Interviewer: An exposed valine at the start of a helix marks this site on the endodeoxyribonuclease RusA from Microgenomates group bacterium ADurb.Bin238.

The target is: MIKITGRPISKKRNYRRSGNGGLYLSVTWHRWADKALWELKKYKEKYTGPIKVEYTFQMKGKLNTDLDNLQAGINDLLQDAGIIDDDKNIISVTANKYSGFKDWVTLVEITPLSSPQ

The starting 80-residue minibinder is: DDERYQATVTFFRDDDGEYRATINLIDEDGERFTLEGTVLSVRRARNKKGEPVYELVLRRAIGPLFLSALEQDDGTLVVQ

Co-folded model of the target and the binder:
């Protein structure tokens, strides 16, 4: 069971264009990523093959964020942390979101799916 | 999805001679945090409203960071 605190922030909605045309990630994304990657350092397991991922999003208060945006933020993070190789290896997904919590918490369960070759 | 921050930026050279910046930020709720990296670019620019801003790009292990900072009348910076 992986536990991550804070509102998940996806890369795709947090690129900023500089005046010279370059695309870079925002302060908001970097703040999220620094904290979340620090929390993930205690998880040592790496998944290199096909996986099932179960997400539970506990959203703070009355906030209601699209489930696919929350998933994208977590998937970006899991790849950056080296916990998964590539989100293309995710072949089965269960995702639920719940409002009314005191704080943002995401719970992630990863199950390897063996496929004999 | 964009939050506004108050910020101060400190530039320094580290022991290896790299030009670095530390950014101290305060969010709209008053919570403080810090970002740091190697300076790739510092320039004066204008935002979409035509206001003069400082644009800063830092290299960080998890990818480059961009910020645009509007200098306030009291000399403090506002980042978006």

How do they meet?

Designer: Every structure and binding outcome here is computed, not measured. I'll flag target residues as such; the rest are the binder's. That valine, target V27, sits against Y5, L25, F33, L35, L65 and L67. The binder's fifth strand pairs with the backbone of target L25, while D27 and E31 form salt bridges with target R31, and R60 with target D34. This design is our first reference, and each candidate modifies the best design so far.

Interviewer: Is D27L+E55N+F66L neutral for binding?

Designer: No, it's predicted to be very detrimental. L27 cannot keep the salt bridge to target R31, and N55 loses the hydrogen bond to the backbone of target G19. L66 still meets target Y24 but leaves target R16 and S18. Any of these losses could contribute.

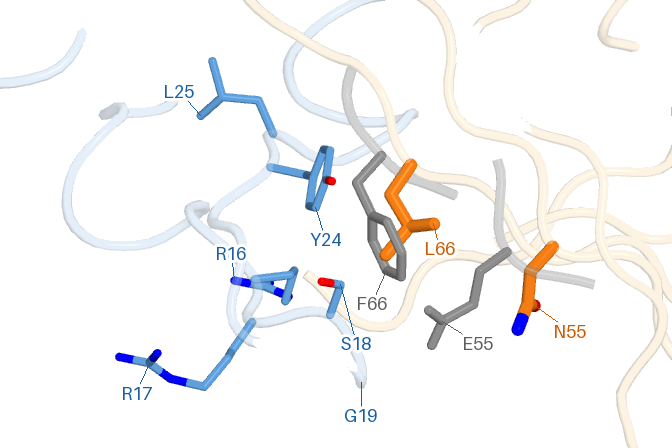
F66L and E55N, with old side chains gray, new ones orange, and target residues including R16, S18, G19 and Y24 blue. Dashes in these pictures mark polar contacts in a single prediction; the text counts only contacts that most of the models share.

Interviewer: Does E55M+L65Q+F66M enhance affinity over the reference?

Designer: No, predicted affinity is greatly diminished, and the binder can't be placed reliably. Methionine lacks E55's hydrogen-bonding oxygens, and glutamine puts a polar group where leucine met target V27, though these explanations are only inferences.

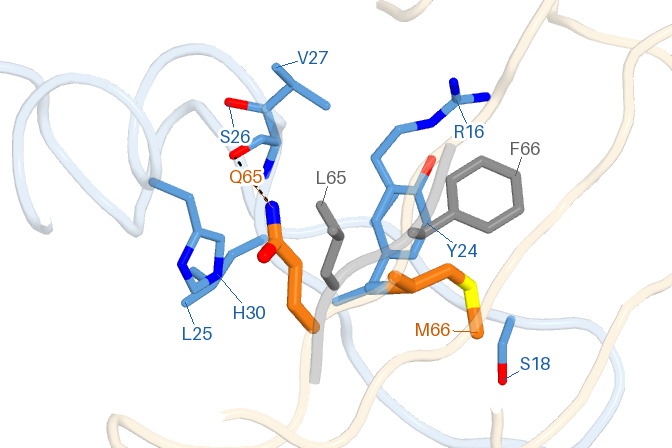
F66M and L65Q near target Y24, V27 and H30.

Interviewer: Tell me plainly whether S41D+F66L+S68R helps or harms.

Designer: It helps predicted binding and becomes the reference. On the third strand, D41 hydrogen-bonds to target N20, where serine had no steady partner. R68 grazes target G19, and this time L66 keeps phenylalanine's contacts with target R16, S18 and Y24. The new bond may explain the gain, but no edit is isolated.

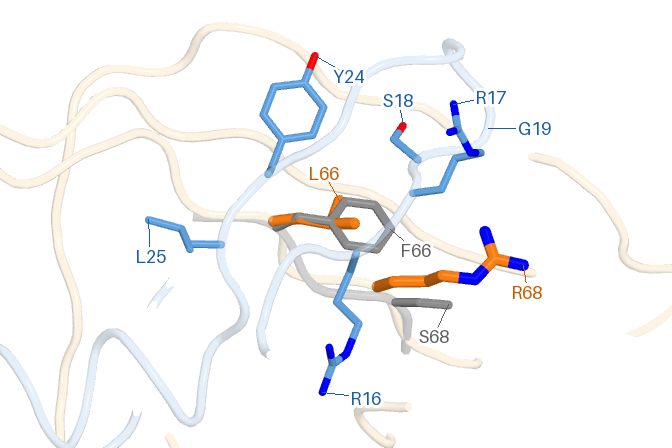
F66L and S68R beside target R16, S18, G19 and Y24.

Interviewer: Is E55Q+L65I+L66I a neutral change?

Designer: No, it's modelled as highly detrimental. Q55 gives up hydrogen bonds to target S18 and G19, I66 loses its backbone pairing with target L25, and D41 parts from target N20. Chemically modest swaps seem enough to loosen the hold on the target's hairpin, the strands and turn carrying those residues.

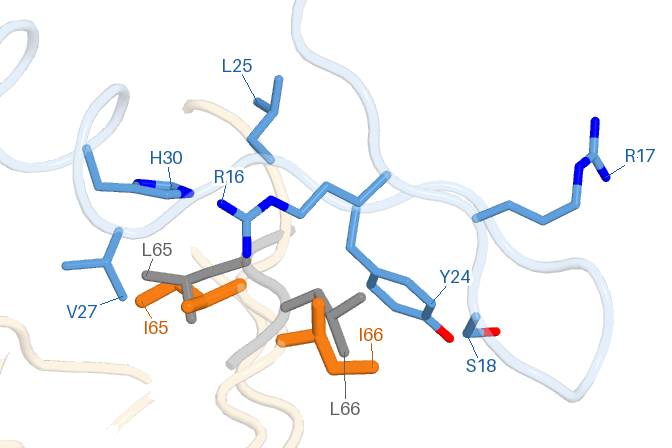
L66I and L65I with target S18, Y24, L25 and H30.

Interviewer: Does R60F+P64V+L65I show enhanced affinity?

Designer: No, computed affinity falls sharply, with no dependable arrangement to inspect. In the reference, R60 on the fourth strand hydrogen-bonds to target H30 and pairs with the charge of target D34. Phenylalanine can replace neither interaction, which may be part of the cost.

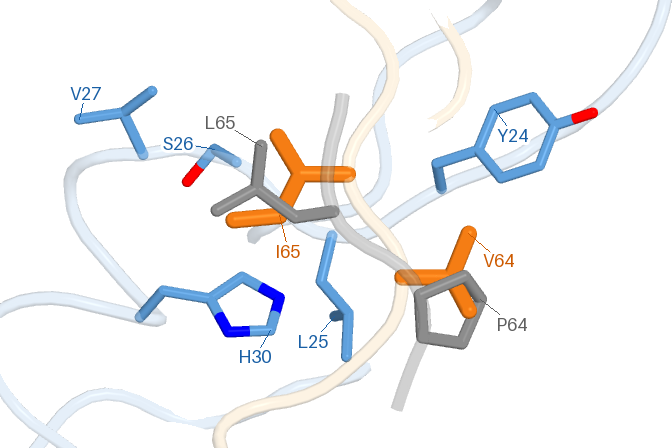
L65I and P64V laid onto the earlier design's pose, near target Y24, L25 and H30.

Interviewer: Does L25M+F33I+E55D help or harm?

Designer: It harms predicted binding badly, and the new contacts are uncertain. Binder L25 and F33 normally rest against target V27, so reshaping them may spoil that fit. Aspartate keeps E55's charge but is a carbon shorter, perhaps too short to reach target S18 and G19.

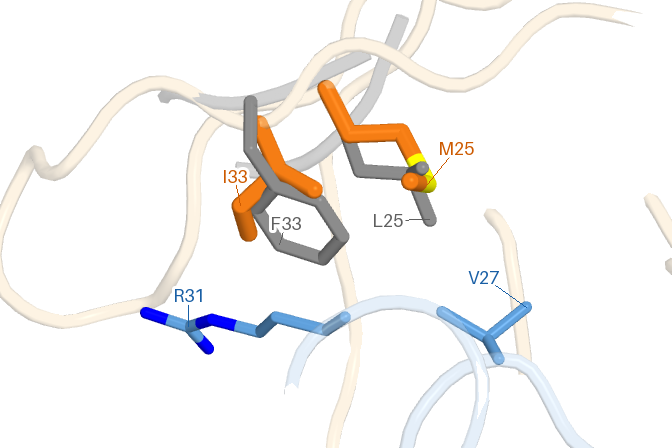
F33I and L25M beside target V27 and R31.

Interviewer: Would E3L+D41Q+R60Y leave binding unchanged?

Designer: No, it's expected to be much weaker, and no trustworthy complex emerges. The edits remove the charges of E3, D41 and R60, whose partners include target R31, N20 and D34 respectively. Losing those polar links together is a plausible cause.

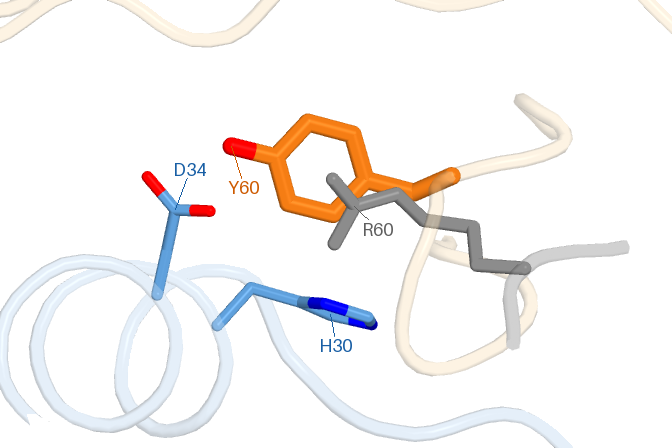
R60Y with target H30 and D34.

Interviewer: Is affinity enhanced with D1L+E55N+V79E?

Designer: No, it's predicted to be diminished. L1 only brushes target T28, and E79 brings a charge against the nonpolar target V27. The shorter N55 again loses target S18 and G19, while D41 and R43 also let go of that turn, suggesting E55 helps hold it in place.

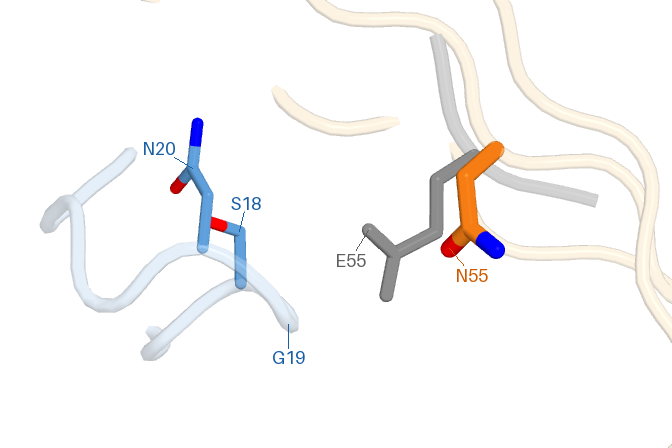
E55N beside target S18, G19 and N20.

Interviewer: Plainly, does F33E+L35E+V57I help or harm binding?

Designer: It harms it severely in the prediction, leaving the binder's position unresolved. F33 and L35 give the third strand a greasy surface for target V27. Burying glutamates there would probably be costly, although V57I, facing target Y24, could contribute too.

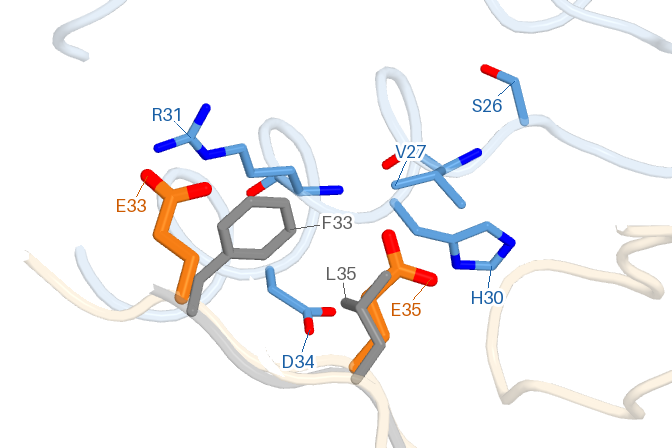
L35E and F33E laid onto the earlier design's pose, near target V27, H30 and R31.

Interviewer: Is L25V+D41S+L65V neutral?

Designer: No, it's computed to be detrimental. The smaller V25 no longer reaches target V27, and S41 drops the bond to target N20. V65 touches target V27 as well as H30, but neighbouring P64 loses its backbone pairing with target L25. The added contact apparently doesn't repay the losses.

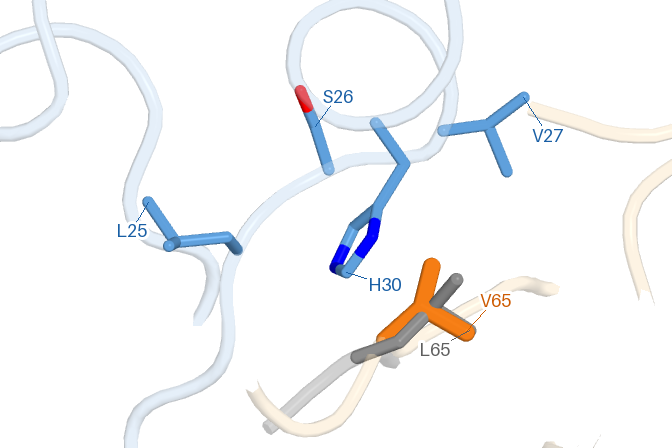
L65V with target L25, V27 and H30.

Interviewer: Does E3D+F33M+L66V bind more tightly than the reference?

Designer: No, it's predicted to bind far less tightly. D3 loses the salt bridge to target R31, M33 shifts from target V27 toward D34, and V66 leaves target S18 despite gaining a backbone bond to target V27. L35 also slips off that valine, so poorer side-chain cover may matter.

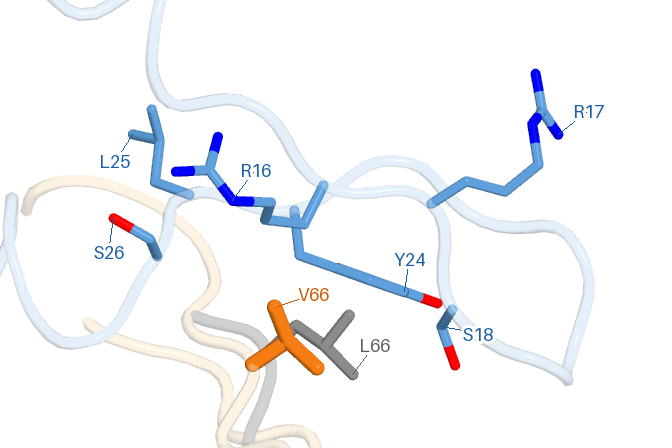
L66V near target R16, S18, Y24 and L25.

Interviewer: Tell me whether D1K+L35I+R68N helps or harms.

Designer: It greatly harms modelled binding. K1, like the aspartate before it, finds no steady partner, and N68 merely skims target R16. Where leucine sat firmly against target V27 and H30, I35 makes only glancing contact, perhaps because it branches closer to the backbone. D41 and R43 also lose the target's turn.

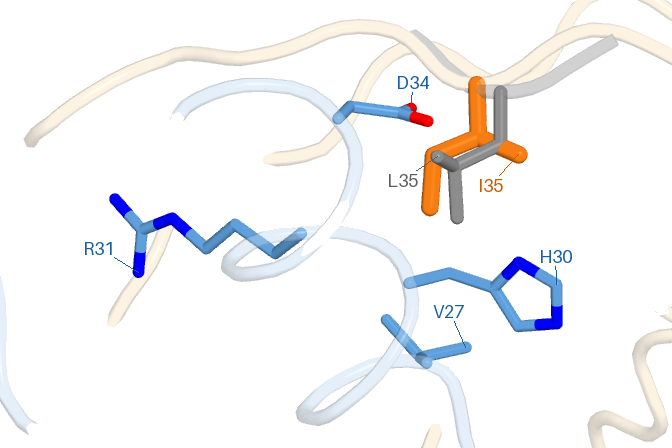
L35I beside target V27, H30, R31 and D34.

Interviewer: Is R60V+L66W+L67M neutral as far as binding goes?

Designer: No, the prediction is strongly detrimental, and the geometry is too uncertain to read. Valine cannot reproduce R60's polar bonds, and tryptophan may crowd the target's hairpin. I can't separate out the effect of M67.

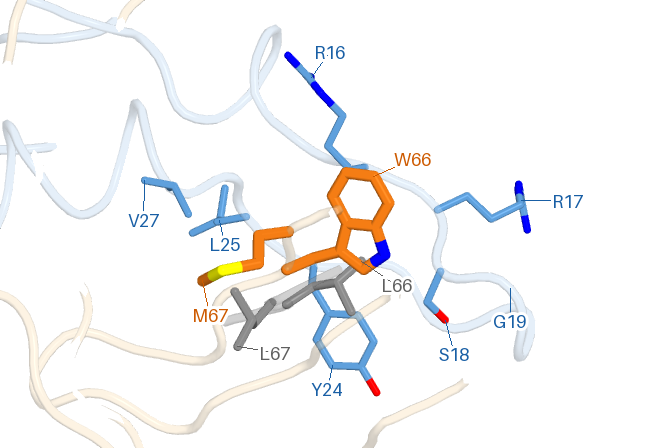
L66W and L67M near target R16, S18, Y24 and V27.

Interviewer: Does E3K+R60N+P64K improve affinity?

Designer: No, expected affinity is much diminished. K3 reverses the charge that paired with target R31. N60 hydrogen-bonds to target D34 but gives up the salt bridge and the contact with target H30. K64 preserves proline's contacts, so the lost charge pairs seem the likelier cause.

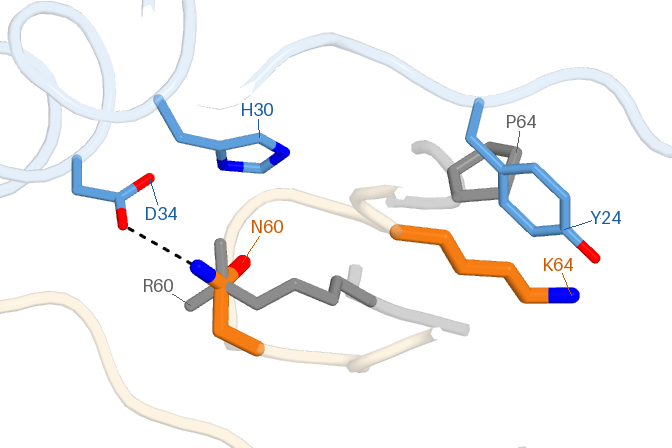
P64K and R60N with target Y24, H30 and D34.

Interviewer: Is D41S+P64D+L66Y helpful or harmful?

Designer: Harmful to predicted binding. D64 and Y66 keep their predecessors' contacts, including backbone pairing with target L25. However, S41 loses target N20, R43 leaves target G19, and E55 sits less closely against target S18, which suggests a looser grip on the turn.

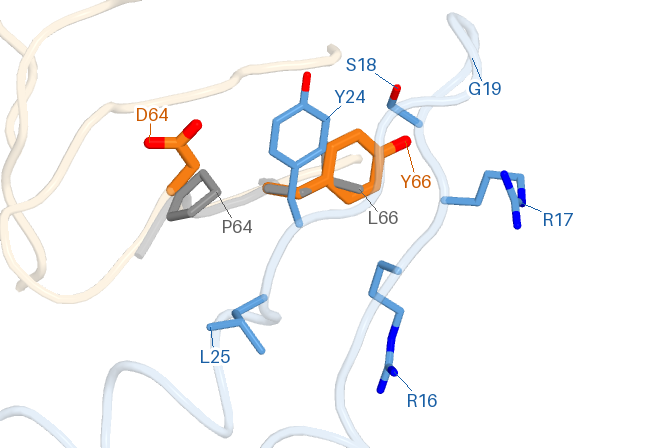
L66Y and P64D beside target R16, S18, Y24 and L25.

Interviewer: Is E3D+F33I+I62V a neutral change?

Designer: No, it's modelled as detrimental. D3 loses target R31, and I33 loses target V27. In the loop before the fifth strand, V62 keeps target W29 but trades target H30 and L37 for target K11 and D80. The smaller side chains may cover the target's helix less well.

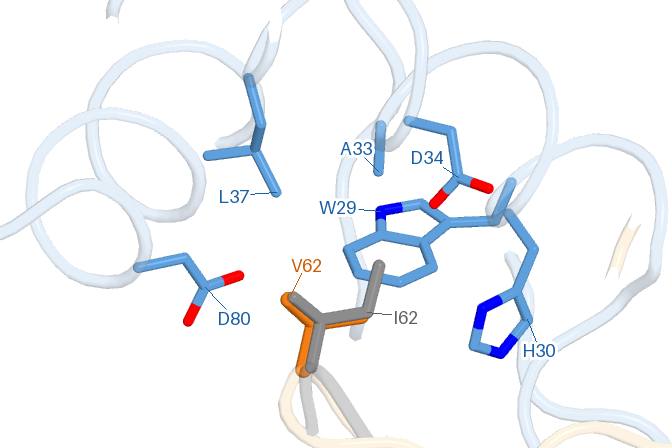
I62V near target W29, H30, L37 and D80.

Interviewer: Does D1G+P64D+L67M show enhanced affinity over the reference?

Designer: Yes, predicted affinity is enhanced, and this candidate becomes the reference. The longer, flexible M67 settles against target V27, which leucine only grazed. Position 1 still has no steady contact, and D64 keeps proline's interactions. Better cover of the valine is a reasonable inference, but the edits arrive together, and both P64D and L67M also appear in losing candidates.

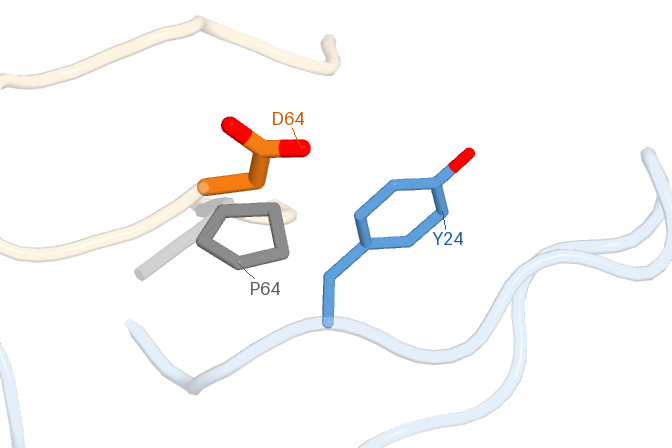
P64D beside target Y24.

Interviewer: Which design comes out best overall?

Designer: The one carrying D1G+S41D+P64D+F66L+L67M+S68R. Its predicted binding is far better than the starting design's, and its interface is modelled with confidence.

Its sequence is: GDERYQATVTFFRDDDGEYRATINLIDEDGERFTLEGTVLDVRRARNKKGEPVYELVLRRAIGDLLMRALEQDDGTLVVQ

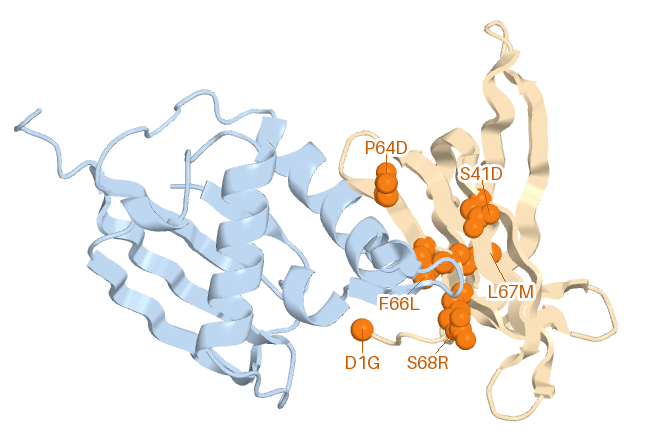
The whole final complex, with the target pale blue, the binder pale orange, and side chains that differ from the start as orange spheres.

Interviewer: So what does this target want from a binder?

Designer: The predictions favor a nonpolar cradle for target V27, built from Y5, F33, L35 and M67, with I62 and L65 against target H30. Positions 64 and 66 pair with target L25 through their backbones, which may be why proline or aspartate can serve at 64. Leucine at 66 is large enough to span target R16, S18 and Y24.

Around that core, they favor polar side chains with the reach to meet their partners: E55 for target S18 and G19, D41 for target N20, R60 for target H30 and D34, and acids at 27 and 31 for target R31.

Every candidate combines edits, so lessons about single positions remain inferences. Still, all those replacing E3, F33, L35, E55, R60 or L65 fare worse. The predictions favor keeping those residues, and avoiding charges in the cradle, shortened polar anchors, and valine or isoleucine in place of the interface leucines.